# Reading an antibody interface on GlgS

The surface of GlgS that this binder covers has three parts: a loop near the N-terminus, a helix with a hydrophobic face, and a stretch rich in acidic side chains. GlgS is a glycogen synthesis protein from Enterobacteriaceae, and the binder is an antibody Fv. All structures and outcomes here come from computation, and none has been measured.

The target sequence: MQLVGDRSFVSSRDLDFLAFSFARMRSLGRYLCTDAITGNMDEDCRARFLRHYANCYEQLQENTKKM

The starting design: VH: EVQLVESGGGLVQPGGSLKLSCAASGFTLSKYIVHWVRQASGKGLEWVGRIRTKSRGYATAYAASMRGRLTISRDDSKNTAFLQMNSLKSDDTAMYYCVIPSSFAKQQWGQGTLVTVSS VL: DIVMTQSPLSLSVTPGEPASISCRSSQSVELAPGINLLEWYLQKPGQSPQPLIYLASRRVSGVPDRFSGSGSGTDFTLKIIRVEAEDAGTYYCMQILRAVHTFGQGTRLEIK

Numbering runs sequentially along each chain, without an antibody numbering scheme. Binder residues are marked heavy or light, and all others belong to the target. Each variant is made from, and compared with, the best design so far, called the parent sequence.

## The first loop of each chain

Is changing light isoleucine 35 to leucine bad news for predicted binding? Yes, it is bad news. Light Ile35, in CDR1, rests against the target's Leu18, and with leucine the complex has no reliable placement. The two side chains are equal in size but branch differently, which may matter in these surroundings.

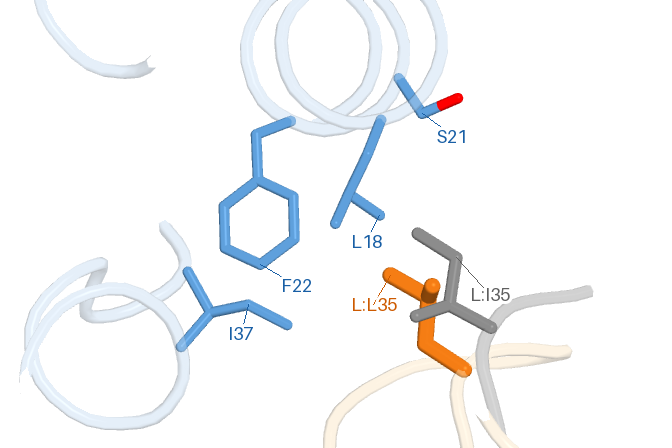
Light isoleucine 35 to leucine beside target Leu18, Ser21, Phe22 and Ile37, with the old side chain gray, the new one orange and target residues blue. The close-ups each come from a single predicted structure, whose polar contacts are dashed; the text goes by what most predictions agree on, which may be fewer bonds.

Does changing heavy tyrosine 32 to lysine bring stronger predicted binding than the parent sequence has? Yes, stronger binding is predicted. The tyrosine, in CDR1, hydrogen-bonds to the backbone of Val4 and lies against Val4 and Asp42. Lysine trades these contacts for a salt bridge with Asp42, and the complementary charge plausibly explains the gain. Elsewhere, the light chain picks up Phe17 and more contact with Ala36, while some packing on Phe9 and Val10 disappears. Heavy Lys32 is carried forward.

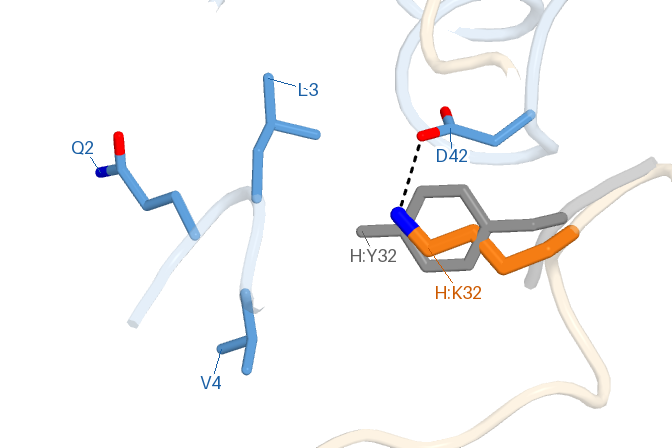
Heavy tyrosine 32 to lysine, with target Gln2, Leu3, Val4 and Asp42.

## Asp14, Asp35 and the light chain

Are heavy lysine 106 to tyrosine and light tyrosine 54 to lysine together expected to increase affinity? No, a decrease is expected. Heavy Lys106, in CDR3, only grazes Phe9, and tyrosine there finds no lasting partner. Light Tyr54, a framework residue, packs against Asp14 and hydrogen-bonds to it, whereas lysine forms a salt bridge. A new charge pair is thus no guarantee of improvement, though either change could be responsible. Both are dropped.

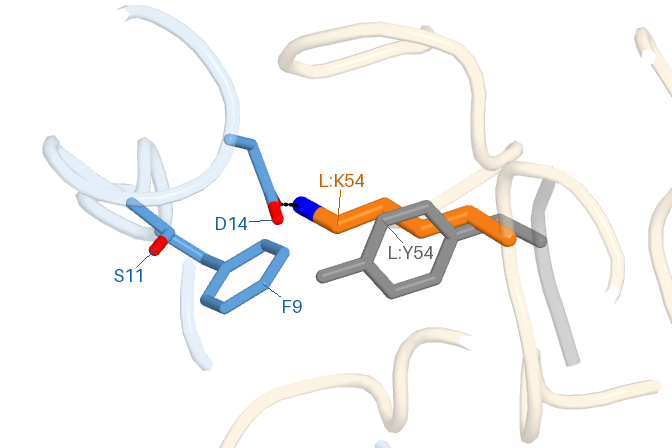
Light tyrosine 54 to lysine, with target Phe9, Ser11 and Asp14.

Do heavy arginine 52 to lysine and light tyrosine 54 to methionine make the modelled association less stable? Yes, much less stable. In the parent sequence, heavy Arg52 of CDR2 forms a salt bridge with Asp35, and light Tyr54 donates a hydrogen bond to Asp14. Lysine has a shorter reach and methionine lacks the hydroxyl, but the variant's position is too uncertain to show which matters.

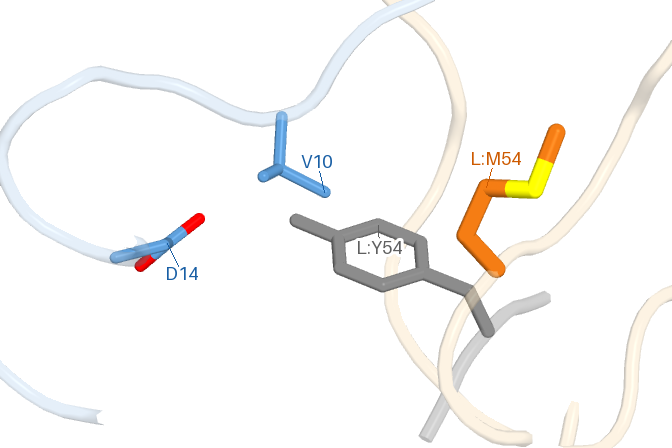
Light tyrosine 54 to methionine, with target Val10 and Asp14.

Is predicted binding preserved when light isoleucine 35 to leucine is tried with heavy Lys32 present? No, it is greatly reduced. Light Ile35 now touches Phe17, Leu18 and Phe22, and leucine again leaves the complex without a dependable arrangement. Different branching may disturb the fit in this parent sequence, which stays as it is.

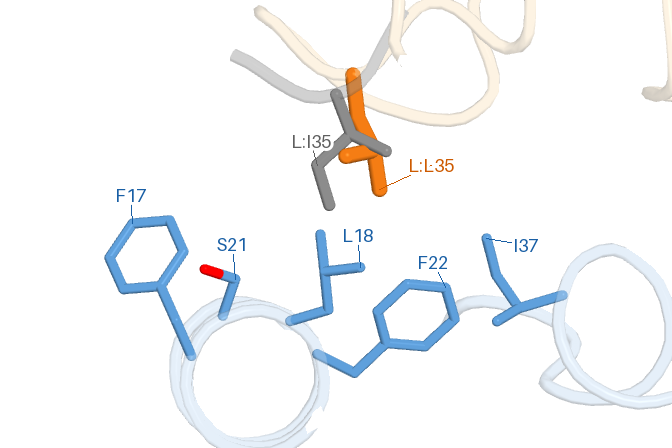
Light isoleucine 35 to leucine, with target Phe17, Leu18, Ser21, Phe22 and Ile37.

If a variant changing light leucine 97 to methionine were built, would it beat the parent sequence at binding? Probably not, as they are predicted to be even. Both side chains merely brush Ala36 from CDR3, so this hydrophobic swap at the rim seems to have little to gain or lose. Leucine stays.

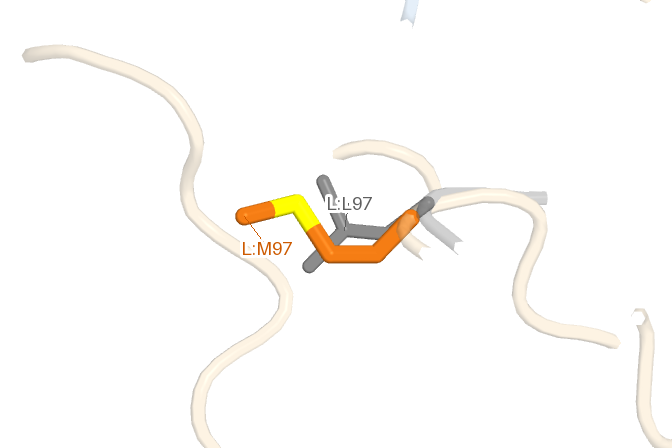
Light leucine 97 to methionine, with no target residue close enough to be drawn.

## The heavy loops and the rim

Are heavy glycine 26 to tryptophan, heavy serine 55 to tryptophan and heavy glutamine 107 to tyrosine bad news for predicted binding? No, they are neither good nor bad. Heavy position 26 makes no stable contact with either residue. Heavy Ser55, in CDR2, gives up a hydrogen bond to Glu43 as tryptophan packs there instead, and heavy position 107 loses its faint touch on Asp6 and Ser8. Two of the three new aromatic side chains find no partner, and none is kept.

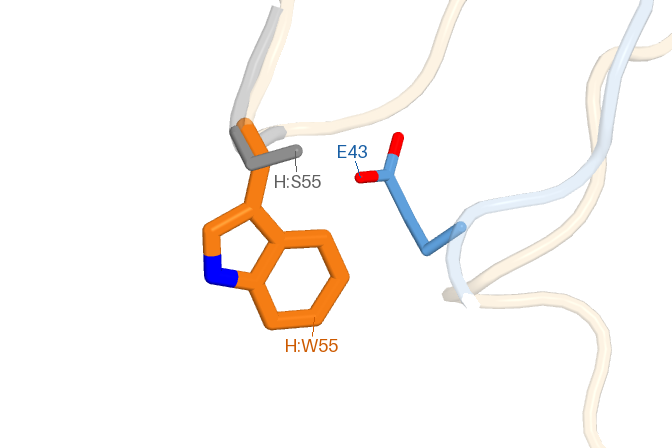
Heavy serine 55 to tryptophan, with target Glu43.

Do heavy phenylalanine 27 to tyrosine, heavy isoleucine 33 to arginine and heavy serine 103 to lysine bring stronger predicted binding? No, predicted binding weakens sharply. In the parent sequence, heavy Phe27 has no lasting target contact, heavy Ile33 rests on Asn40, and heavy Ser103 skims Val10, Asn40 and Cys45. Two long, charged side chains may crowd the region around Asn40, but no trustworthy structure emerges to single out a cause.

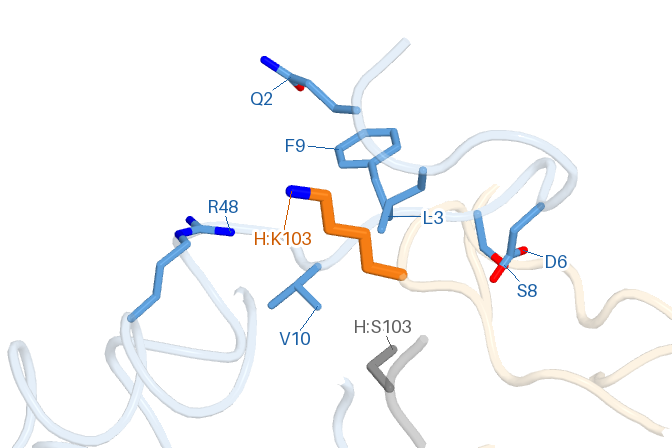
Heavy serine 103 to lysine, overlaid on the parent's pose, with target residues including Ser8, Phe9 and Val10.

Are heavy threonine 53 to aspartate, heavy glutamine 107 to arginine and light alanine 32 to tryptophan expected to increase affinity? No, a decrease is expected. Heavy Thr53 hydrogen-bonds to Glu43, whereas aspartate sets one negative charge beside another. Heavy Arg107 just reaches Asn40, and light Trp32 turns slight contacts into packing on Ser21, Met25 and Leu32.

The binder also shifts. Heavy Arg56 exchanges its Asp35 salt bridge for hydrogen bonds to the backbone of Thr38 and Met41, and light Pro33 leaves Met25. Repulsion from Glu43 is a plausible cost, though it is not tested alone. All three changes are discarded.

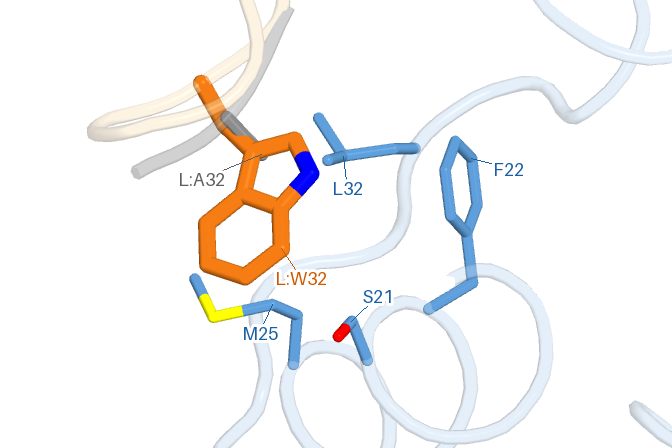
Light alanine 32 to tryptophan, with target Ser21, Phe22, Met25 and Leu32.

## The hydrophobic helix and heavy CDR3

Does changing light leucine 55 to asparagine make the modelled association less stable? Yes, far less stable. Light Leu55, in CDR2, lies against Leu18, and with asparagine the binder has no well-defined placement. A polar amide is probably a poor partner for this hydrophobic face, so leucine remains.

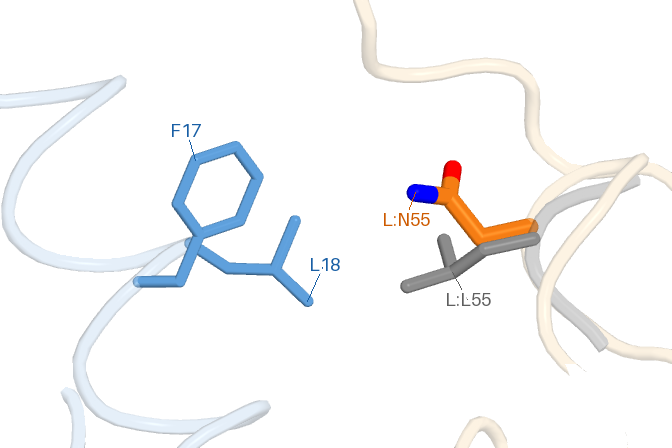
Light leucine 55 to asparagine, with target Phe17 and Leu18.

Is predicted binding preserved with heavy proline 101 to arginine, heavy serine 103 to asparagine and light isoleucine 35 to leucine? It is preserved and improved. Heavy Arg101 keeps proline's faint contact with Asn40 and also approaches Asp42. Where serine only skimmed the target, heavy Asn103 hydrogen-bonds to the backbone of Phe9 and packs on Phe9 and Val10. Light Leu35 holds Phe17 and Leu18 but releases Phe22. Heavy Phe104 and light Ile96 close in on Asn40, while light Leu55 leaves Leu18.

Since light Leu35 fares poorly twice on its own, the heavy CDR3 changes seem the likelier source of the gain, or they may make leucine acceptable. All three enter the parent sequence.

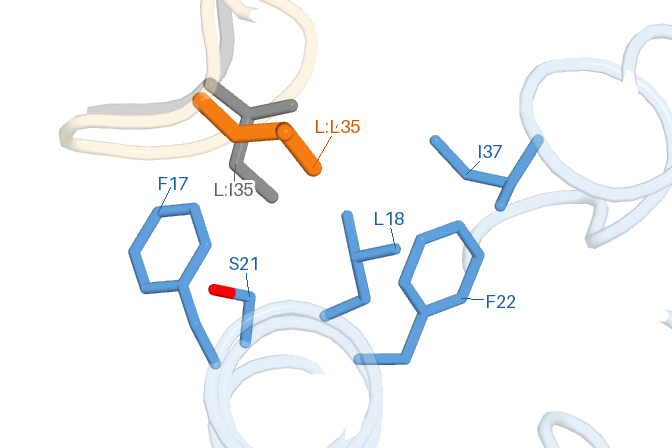
Light isoleucine 35 to leucine, with target Phe17, Leu18, Ser21, Phe22 and Ile37.

If a variant changing light leucine 35 to valine were built, would it outbind the parent sequence? Probably not, since the prediction puts them level. Valine covers the same Phe17 and Leu18, and light Leu55 regains Leu18. In this background the site appears to accept either hydrophobic shape. Leucine is retained.

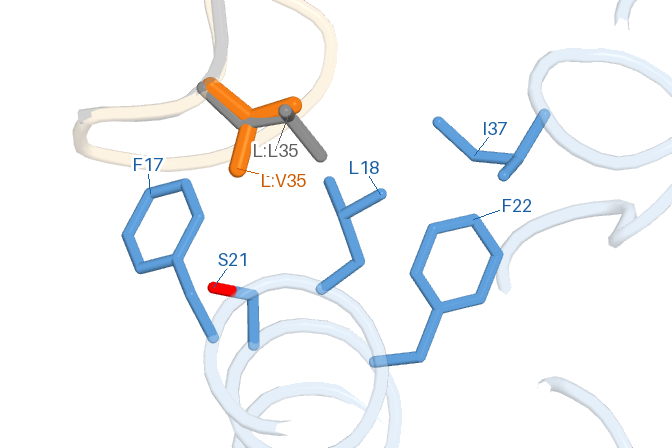
Light leucine 35 to valine, with target Phe17, Leu18, Ser21, Phe22 and Ile37.

Is changing heavy serine 102 to asparagine bad news for predicted binding? Yes, very bad news. Both residues make the same backbone-to-backbone hydrogen bond with Asp42, although heavy Lys32 stops packing against that aspartate. The larger side chain may crowd the site, but the contacts do not account for so large a drop. Serine stays.

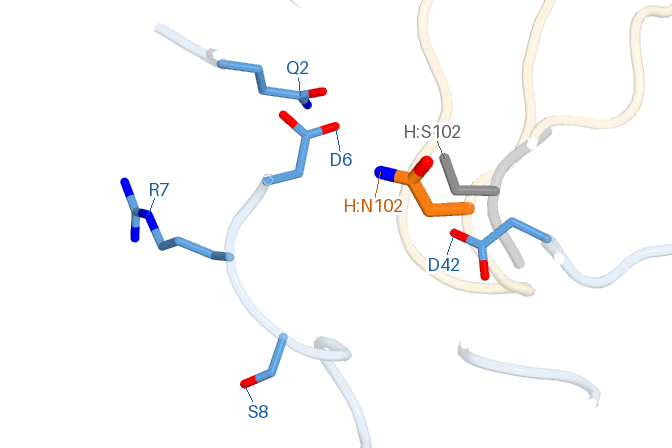
Heavy serine 102 to asparagine, with target Gln2, Asp6, Arg7, Ser8 and Asp42.

## Around Gly39 and Met25

Do heavy isoleucine 33 to tyrosine and heavy arginine 52 to lysine bring stronger predicted binding? Yes, stronger binding is predicted. Heavy Ile33 touches Gly39 and Asn40, whereas tyrosine rests on Gly39 alone and heavy Arg101 now packs on Asn40. Glycine has no side chain, so it can let a flat ring lie close.

Heavy Lys52 makes no lasting contact, both heavy positions 52 and 56 lose their salt bridges to Asp35, and light Leu31 leaves Ala36. Those bridges appear dispensable here, and heavy Lys52 is evidently not harmful in every setting. Both changes are carried forward, with their separate contributions unknown.

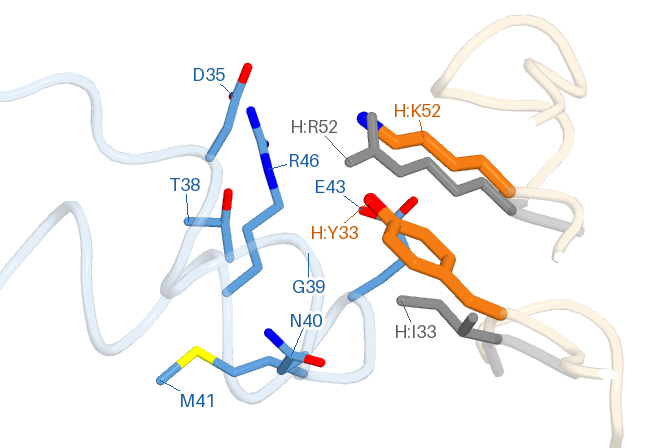
Heavy isoleucine 33 to tyrosine and heavy arginine 52 to lysine, with target residues including Asp35, Gly39 and Asn40.

Is changing heavy tyrosine 33 to phenylalanine expected to increase affinity? No, a large decrease is expected. Removing only the hydroxyl from the ring on Gly39 leaves the binder's position unresolved. That group seems to matter, although the contacts show no hydrogen bond to the target that would explain why. Tyrosine is kept.

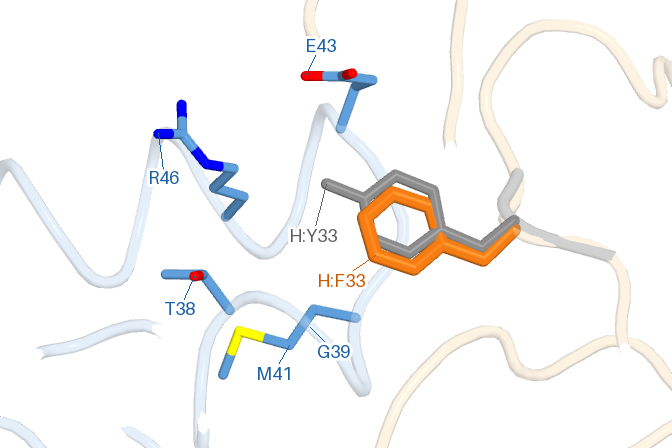
Heavy tyrosine 33 to phenylalanine, overlaid on the parent's pose, with target Thr38, Gly39, Met41, Glu43 and Arg46.

Do light alanine 32 to valine, light proline 33 to alanine and light leucine 55 to tyrosine make the modelled association less stable? Yes, markedly less stable. Light Ala32 and Pro33 both sit against Met25, and light Leu55 against Phe17, while the variant yields no credible arrangement. Losing proline may loosen the loop, or the larger side chains may not fit. None is adopted.

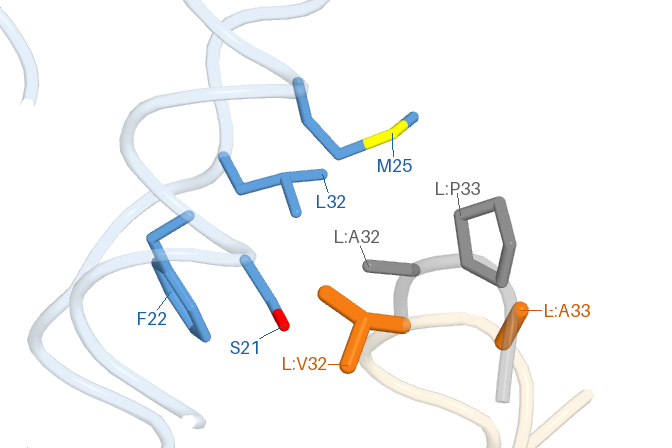
Light alanine 32 to valine and light proline 33 to alanine, with target Ser21, Phe22, Met25 and Leu32.

## What GlgS asks of a binder

The best design carries heavy Lys32, Tyr33, Lys52, Arg101 and Asn103, together with light Leu35. Its interface is modelled with confidence, and it is predicted to bind far better than the starting design.

Its sequence: VH: EVQLVESGGGLVQPGGSLKLSCAASGFTLSKKYVHWVRQASGKGLEWVGRIKTKSRGYATAYAASMRGRLTISRDDSKNTAFLQMNSLKSDDTAMYYCVIRSNFAKQQWGQGTLVTVSS VL: DIVMTQSPLSLSVTPGEPASISCRSSQSVELAPGLNLLEWYLQKPGQSPQPLIYLASRRVSGVPDRFSGSGSGTDFTLKIIRVEAEDAGTYYCMQILRAVHTFGQGTRLEIK

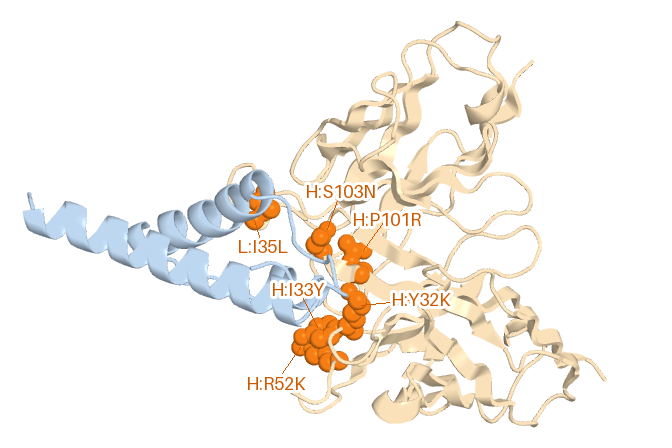
The whole final complex, with the target pale blue, the binder pale orange and side chains that differ from the start as orange spheres.

At the acidic stretch, the predictions favor positive charges and hydrogen-bond donors: heavy Lys32 for Asp42, heavy Lys31 for Asp44 and heavy Thr53 for Glu43. They favor tyrosine at heavy position 33 over Gly39, and a small serine at heavy position 102. Heavy Arg101 and light His101 hydrogen-bond to Asn40, while heavy Asn103 holds the backbone of Phe9.

Along the helix, the predictions favor hydrophobic cover from heavy Phe104 and light Leu31, Ala32, Pro33, Leu35 and Leu55, spanning Phe17, Leu18, Phe22 and Met25. Light Tyr54 and Arg58 supply polar partners for Asp14. The preferred shape at light position 35 depends on the rest of the binder.

The clearest things to avoid, by these predictions, are asparagine at light position 55 or heavy position 102 and loss of the heavy Tyr33 hydroxyl. With less certainty, because the changes come in groups, they also argue against replacing light Tyr54 or putting a negative charge beside Glu43.